Reshaping a minibinder against Shewanella Cas2

A tryptophan in a loop is the most distinctive residue of this site on Cas2, a CRISPR-associated endoribonuclease from Shewanella. Its broad ring belongs to a largely nonpolar patch next to a strand of the target, and a 63-residue minibinder is modelled against both. All structures and binding effects described here are computed, and none has been measured.

Target sequence: MSNHKYQFLICYDIREPRRLQKLQRLLRRHCLKLQASVYLFKGNSQAGESLRQQISQHIDRRQDDVRVYQLSLHCLCEFYGLLPWPKEIFYADLPVFRHQPLIAHAAQAK

Starting binder sequence: MKPKYEFKVKDSKDLLEIMLEAIEVANETGYLVIVQYFGKSRKAYVTVYDENGNPVPVPKFYR

Predicted starting complex, target first:
């Protein structure tokens, strides 16, 4: 928890089945699956850079689409009541994905 | 005038798309973007605040 400075959403469309399976195995080892073709990474900067390098090694830049969205404190997501994703993303203590009504940055911006 | 954008969420893909667009706006502008999802009503709301904390309209969220 204390060294988790990097949070990414990884979204992909891999056009070749063997590359897809290899990428999925990589992501399952290091990330939390949110839904089909969407994974969440949380880790330190070294682990994040290593993962991004490994992802680039598993894709064909001409055929595949991989998007990596770094989550920031400038974009906060609050979820109330029933969740559309597995609850595990909230147990991972992700400050930009909150299951509570209060947003610290919005309160401080006022 | 309240630039609070409301979206009906049919499934998790709708919510993910809204969140990805919100992240892009936050990265492009540096503004604070807040997405609120209410599971009971299955609605999401997006609000954008400038550097002074004032709500701002962002045409990208007009569908």
């Amino acid at each position: 928890m204390s060294n988790h400075k990097y949070q990414f959403l990884i979204c992909y469309d891999i056009r070749e089945p063997r590359r897809l399976q290899k990428l999925q195995r990589l992501l399952r080892r290091h990330c939390l699956k949110l839904q089909a073709s969407v994974y969440l990474f949380k880790g330190n900067s070294q682990a994040g850079e290593s993962l991004r390098q490994q992802i680039s090694q598993h894709i064909d830049r001409r055929q595949d689409d991989v998007r990596v969205y770094q989550l920031s404190l400038h974009c906060l997501c609050e979820f109330y009541g029933l969740l559309p994703w597995p609850k595990e993303i909230f147990y991972a203590d992700l400050p930009v994905f909150r299951h509570q009504p209060l947003i610290a940055h919005a309160a401080q911006a006022k | 005038m309240k630039p609070k954008y409301e979206f009906k969420v049919k499934d998790s893909k709708d919510l993910l798309e809204i969140m990805l667009e919100a992240i892009e706006v936050a990265n492009e502008t540096g503004y604070l973007v807040i997405v609120q999802y209410f599971g009971k009503s299955r609605k999401a709301y997006v609000t954008v605040y400038d550097e002074n904390g004032n709500p701002v309209p962002v045409p990208k969220f007009y569908r």

The binder's first helix covers the patch. Its L15, L16 and M19 all rest against that tryptophan, target W85, while L20, I23, E24 and A26 extend the contact over target Y69, L71, H74 and C75. The binder's second strand lies alongside the target strand, with V33, V35, Y37 and the loop residue G39 making backbone hydrogen bonds to target H74, L76, E78 and Y80.

Each step makes one or more swaps in the binder and is compared with the baseline, the best design so far. Only a variant that comes out ahead replaces it.

The first step, L16Y/G53M, is predicted to weaken binding. In the baseline, helix residue L16 sits against target V38 and W85, whereas G53 lies in a loop with no lasting target contact. Tyrosine is larger than leucine and carries a hydroxyl, which may suit this nonpolar spot poorly. The variant cannot be placed reliably on the target, however, and either swap could be responsible.

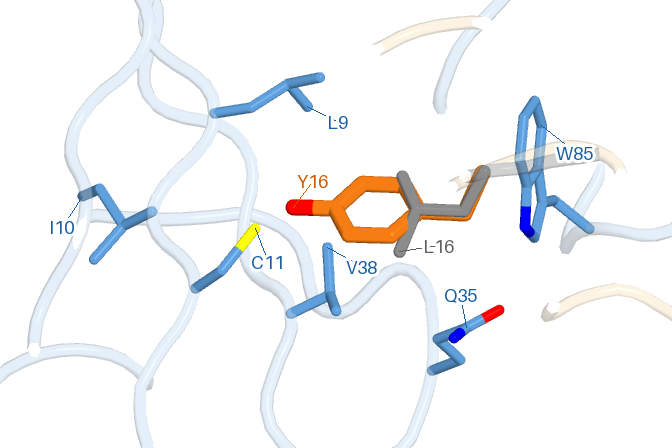
L16Y near target V38 and W85, with the variant overlaid on the baseline pose, the old side chain in gray, the new one in orange and target residues in blue. These views use one predicted model apiece and draw its polar contacts as dashes; the text follows the consensus of the predictions, so the two can differ.

F38L, tried alone, comes out behind in the prediction. F38 belongs to the binder's pairing strand and leans on target Y80. Leucine keeps the hydrophobic character but gives up the flat aromatic face, and the modelled binding mode becomes uncertain. A reasonable inference is that Y80 is better served by another ring.

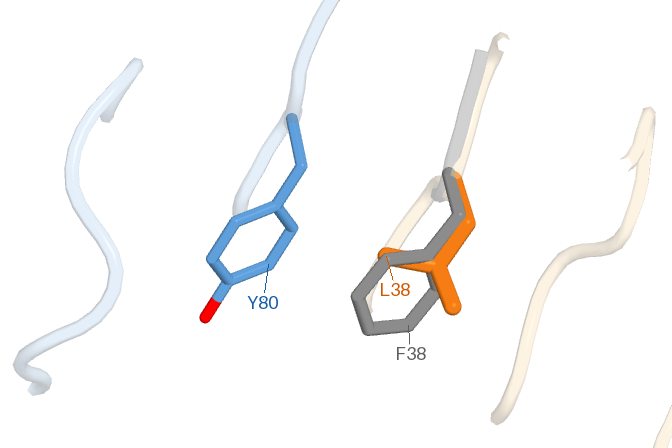
F38L beside target Y80, with the variant overlaid on the baseline pose.

The pair L16Y/L32F is expected to reduce affinity. Binder L32, on the strand, touches target H74 and L76, so both swaps put a bulkier ring where a leucine already makes contact. No dependable pose emerges. L16Y has now appeared in two setbacks, although never by itself.

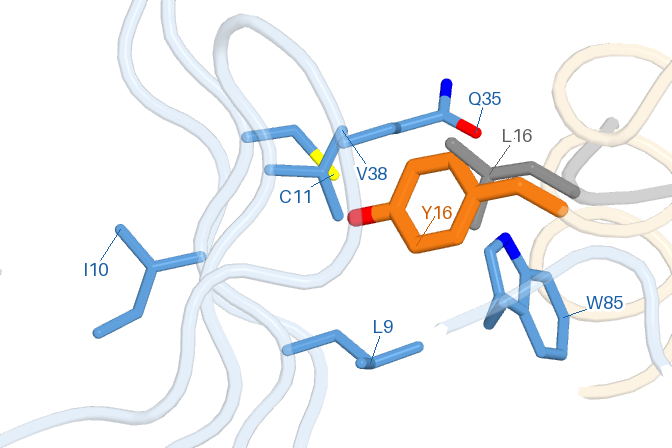
L16Y among target Q35, V38 and W85, with the variant overlaid on the baseline pose.

With L16F/A26S, the change is predicted to be damaging. Phenylalanine offers a ring without the hydroxyl, while serine adds a polar group where the small helix residue A26 meets target H74 and C75. The new contacts are too uncertain to read. If position 16 is behind these losses, ring size or shape would explain them better than the hydroxyl, but a second swap clouds every case.

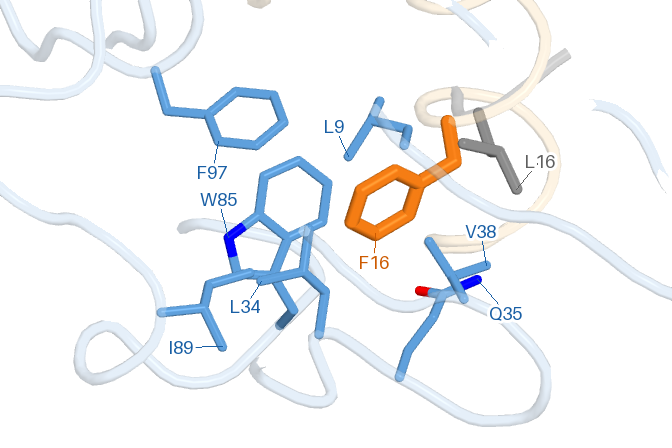
L16F with target L34, V38, W85 and F97 around it.

The next step combines F38M/G39D and comes out behind in the prediction. Methionine replaces the ring against target Y80 with a flexible chain. Aspartate adds charge and restricts the backbone at position 39, where glycine hydrogen-bonds to Y80. The complex is again poorly defined. The result agrees with F38L in suggesting that the ring matters, and it cannot tell us what G39D contributes.

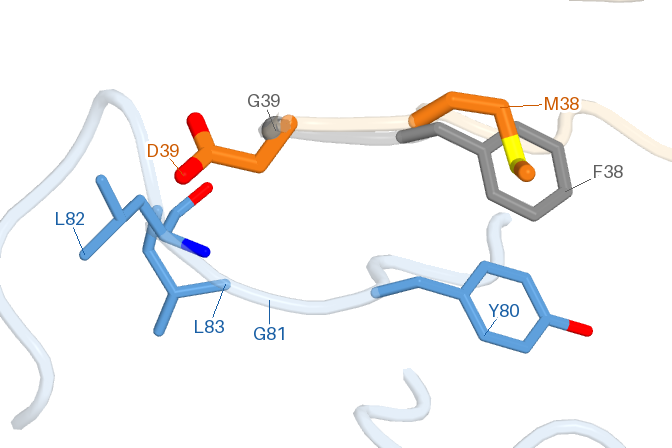
F38M/G39D near target Y80, G81 and L82, with the variant overlaid on the baseline pose.

I23T/Y31E is predicted to weaken binding. Helix residue I23 nestles against target L71 and C75, and loop residue Y31 only grazes target H74. Threonine keeps isoleucine's branching but brings a hydroxyl to a hydrophobic contact, and glutamate trades a ring for a negative charge. Either might be costly, and the model offers no trustworthy arrangement to inspect.

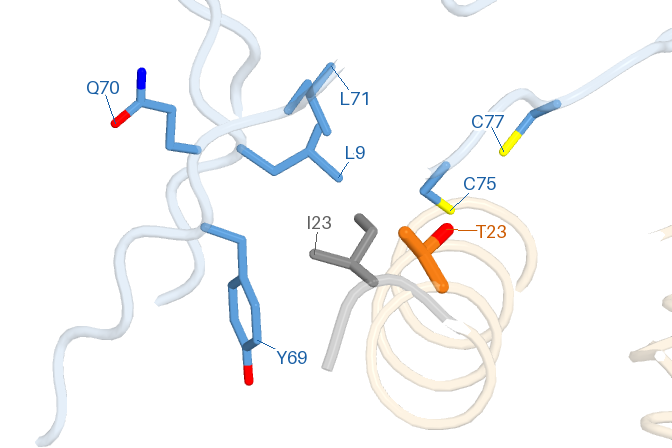
I23T near target L71 and C75, with the variant overlaid on the baseline pose.

The single swap Q36R is expected to enhance affinity by a large margin. From the binder strand, Q36 hydrogen-bonds to target E78 and lies against Y80. Arginine still lies against Y80, and its positive tip now forms a salt bridge with E78. The gain belongs to this swap alone, probably because one long side chain serves both an aromatic and an acidic neighbour. Q36R enters the baseline.

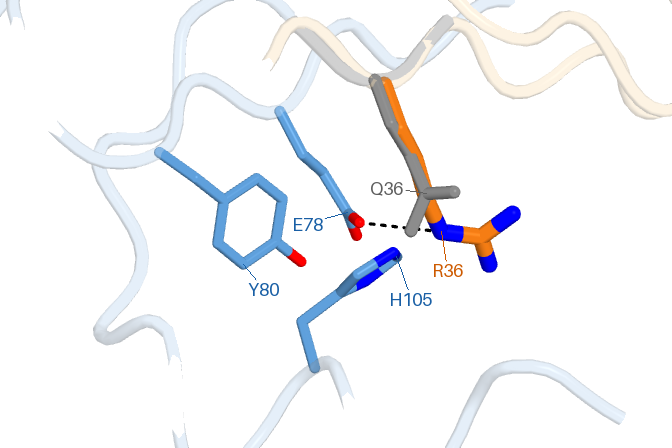
Q36R with target E78, Y80 and H105.

On that background, Y31W/V35L is predicted to be advantageous. W31 skims target H74 just as the tyrosine did. L35 keeps the backbone bonds to target L76 and E78 and the side-chain contact with C77. Elsewhere, binder L16 reaches target Q35, while binder L15 and M19 lose touch with target F79. Leucine may fill the space near C77 better, but the contacts do not clearly explain the gain or assign it to either swap. Both are carried forward.

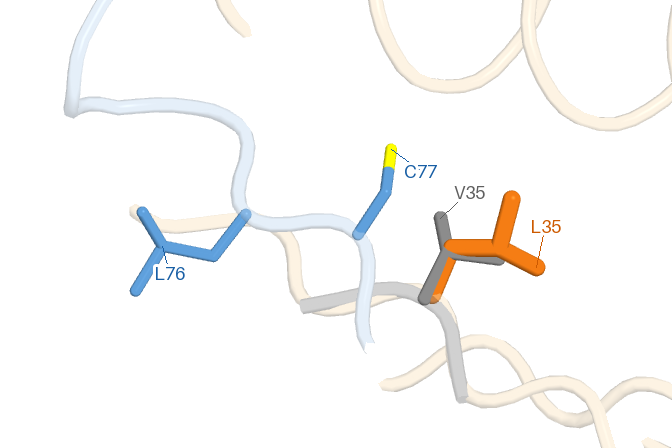
V35L next to target L76 and C77.

For V33G/K40D, the prediction is a large loss of affinity. G33 retains the backbone bonds to target H74 and L76. Loop residue K40 only brushes target L82, and D40 does little more, brushing G81 as well. Binder N27 even gains a hydrogen bond to target S72. These contacts do not account for the drop. Glycine tends to destabilize strands, and position 40 has its charge reversed, so there are two plausible causes.

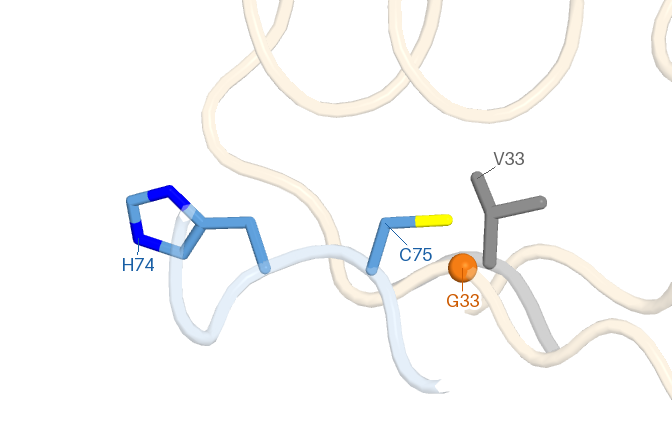
V33G beside target H74 and C75.

I23V/G39D is predicted to strengthen binding. Valine is smaller than isoleucine but stays nonpolar, keeping target L71 and C75 and adding V96. D39 preserves the backbone bond to target Y80, and its side chain now rests on L82. Binder M19 also reaches V96, L15 regains F79 and L16 settles against W85, while Y37 leaves target P84.

Both swaps join the baseline, with the credit undivided. G39D also appeared in a losing pair, with F38M on an earlier background, which shows why one combination should not rule out a swap.

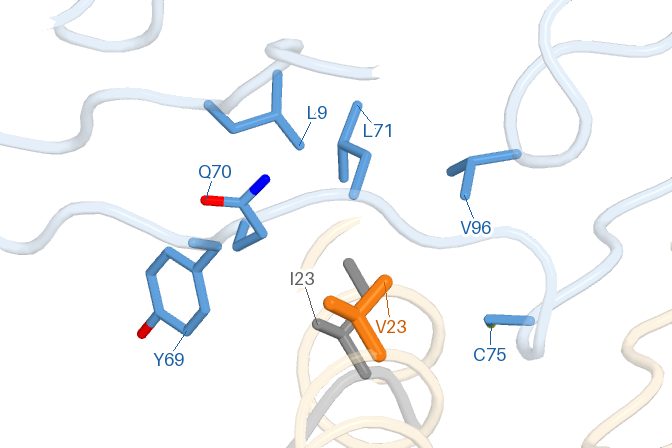
I23V among target L71, C75 and V96.

The pair D39S/S41D is expected to reduce affinity sharply. It removes the aspartate that lies against target L82 and installs one two positions along the loop, where S41 has no regular target partner. Net charge is unchanged, yet the binder no longer adopts a convincing pose. The position of the charge may matter, though the two swaps are not separated here.

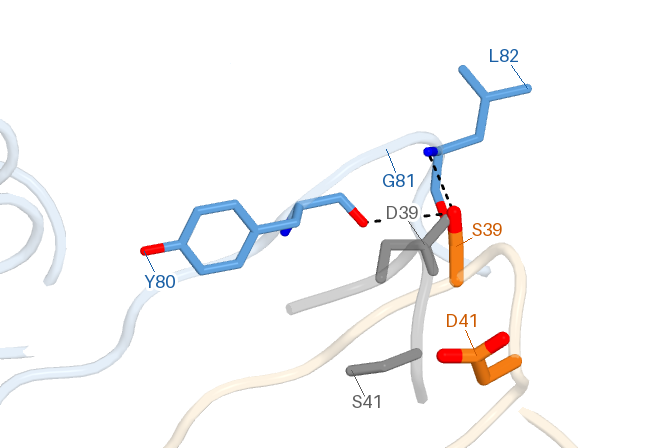
D39S/S41D near target Y80, G81 and L82.

D39S/Y62E also falls far behind in the prediction. Y62, in a loop near the binder's end, makes no sustained contact with the target, so any effect of glutamate there may be indirect. The docking is too uncertain to show whether S39 keeps the contacts with target Y80 and L82. Losing D39 is the change shared with the previous step.

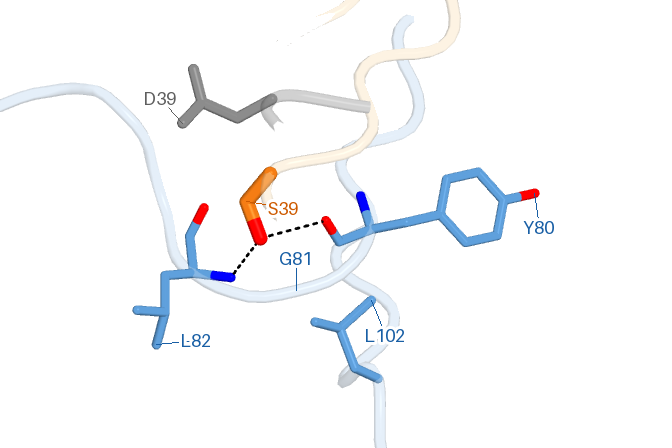
D39S with target Y80, G81, L82 and L102.

Next comes K40E/Y62E, which is predicted to be highly damaging. Neither position holds a steady target contact before or after. The interface shifts elsewhere: binder S12 and V33 pick up target P84 and C75, while binder M19 and I34 lose target V96 and L76. These shifts do not readily explain so large a loss, but both swaps make the binder more negative.

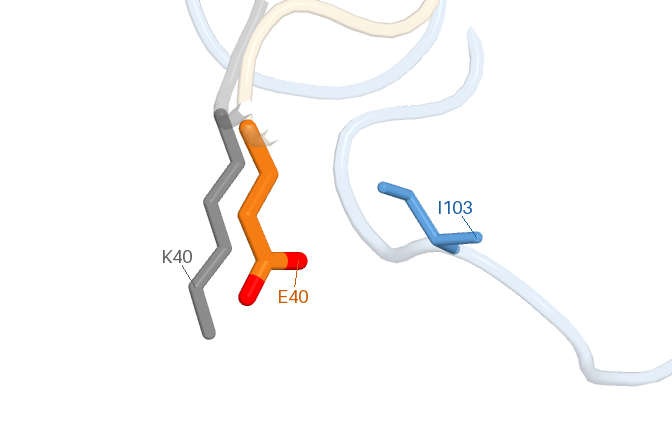
K40E with target I103.

K40E on its own is predicted to weaken binding greatly. Although the lysine has no stable target partner in the baseline, replacing it leaves the pose unresolved. This swap is therefore sufficient for a large loss without Y62E. Together with the K40D variant, it suggests that an acid is unwelcome here, or that lysine supports the loop or the overall charge balance.

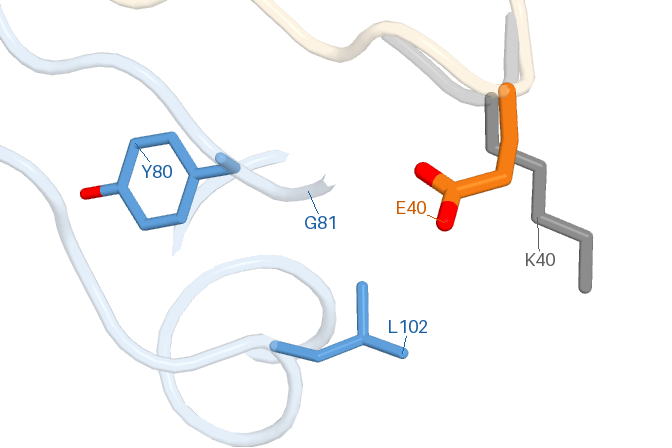
K40E near target Y80, G81 and L102, with the variant overlaid on the baseline pose.

Taken singly, D39S comes out far behind in the prediction. Serine keeps the backbone bond to target Y80 and the contact with L82, and even adds hydrogen bonds to the backbone of both. Farther away, binder M19 loses target V96 and I34 loses target L76. Aspartate may hold the loop in a way that seats the rest of the binder better, though that is an inference. Extra hydrogen bonds do not guarantee a better design, and this swap alone could account for both earlier losses that included it.

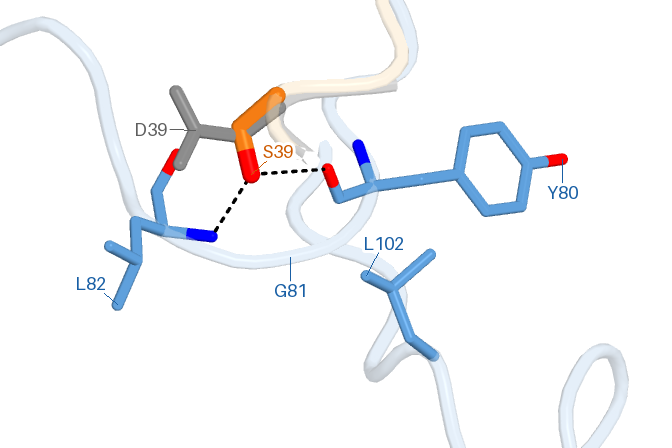
D39S alongside target Y80, G81 and L82.

L20M/L35K is expected to reduce affinity substantially. Helix residue L20 lies against target Y69, and strand residue L35 against C77. Methionine is a fairly conservative replacement, whereas lysine puts a charge where valine and leucine both made a nonpolar contact. That makes L35K the likelier cause, but it is not isolated, and the variant has no reliable pose.

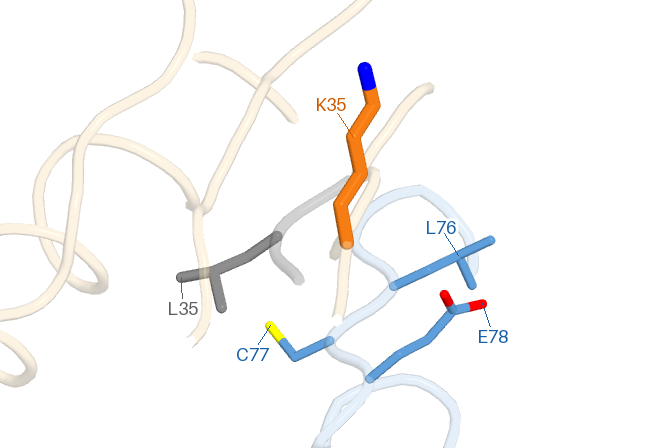
L35K near target L76, C77 and E78, with the variant overlaid on the baseline pose.

The best design overall carries I23V/Y31W/V35L/Q36R/G39D. It comes out far ahead of the starting binder in the prediction, and its interface is modelled with confidence.

Final binder sequence: MKPKYEFKVKDSKDLLEIMLEAVEVANETGWLVILRYFDKSRKAYVTVYDENGNPVPVPKFYR

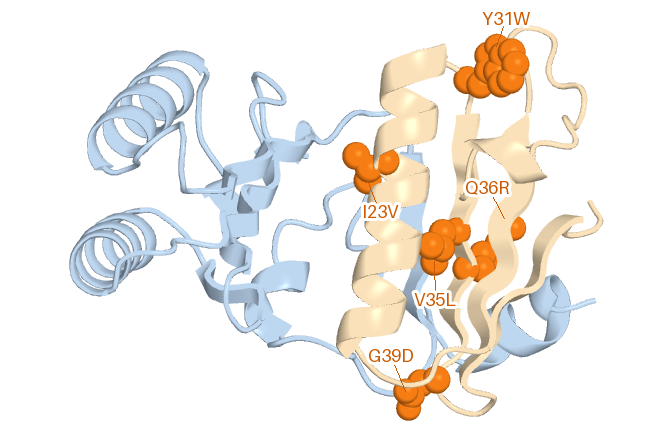
The whole final complex, with the target in pale blue, the binder in pale orange and the side chains that differ from the start as orange spheres.

For this target, the predictions favor a binder strand whose backbone, at positions 33, 35, 37 and 39, pairs with target H74, L76, E78 and Y80. The clearest side-chain preferences are arginine at binder position 36 for target E78 and Y80, an aromatic ring at 38 for Y80, and aspartate over serine at 39, next to L82. They also favor keeping lysine at 40, despite its lack of steady contact.

The preferred helix face is largely nonpolar, with L15, L16 and M19 around target W85, L20 on Y69, and the small V23 and A26 near C75. A hydrophobic side chain at strand position 35 covers target C77.

The predictions argue most directly against leucine at binder position 38, serine at 39 and glutamate at 40. Rings at 16 or 32, polar residues at 23 or 26, glycine at 33 and lysine at 35 also deserve caution, although that evidence comes only from paired swaps.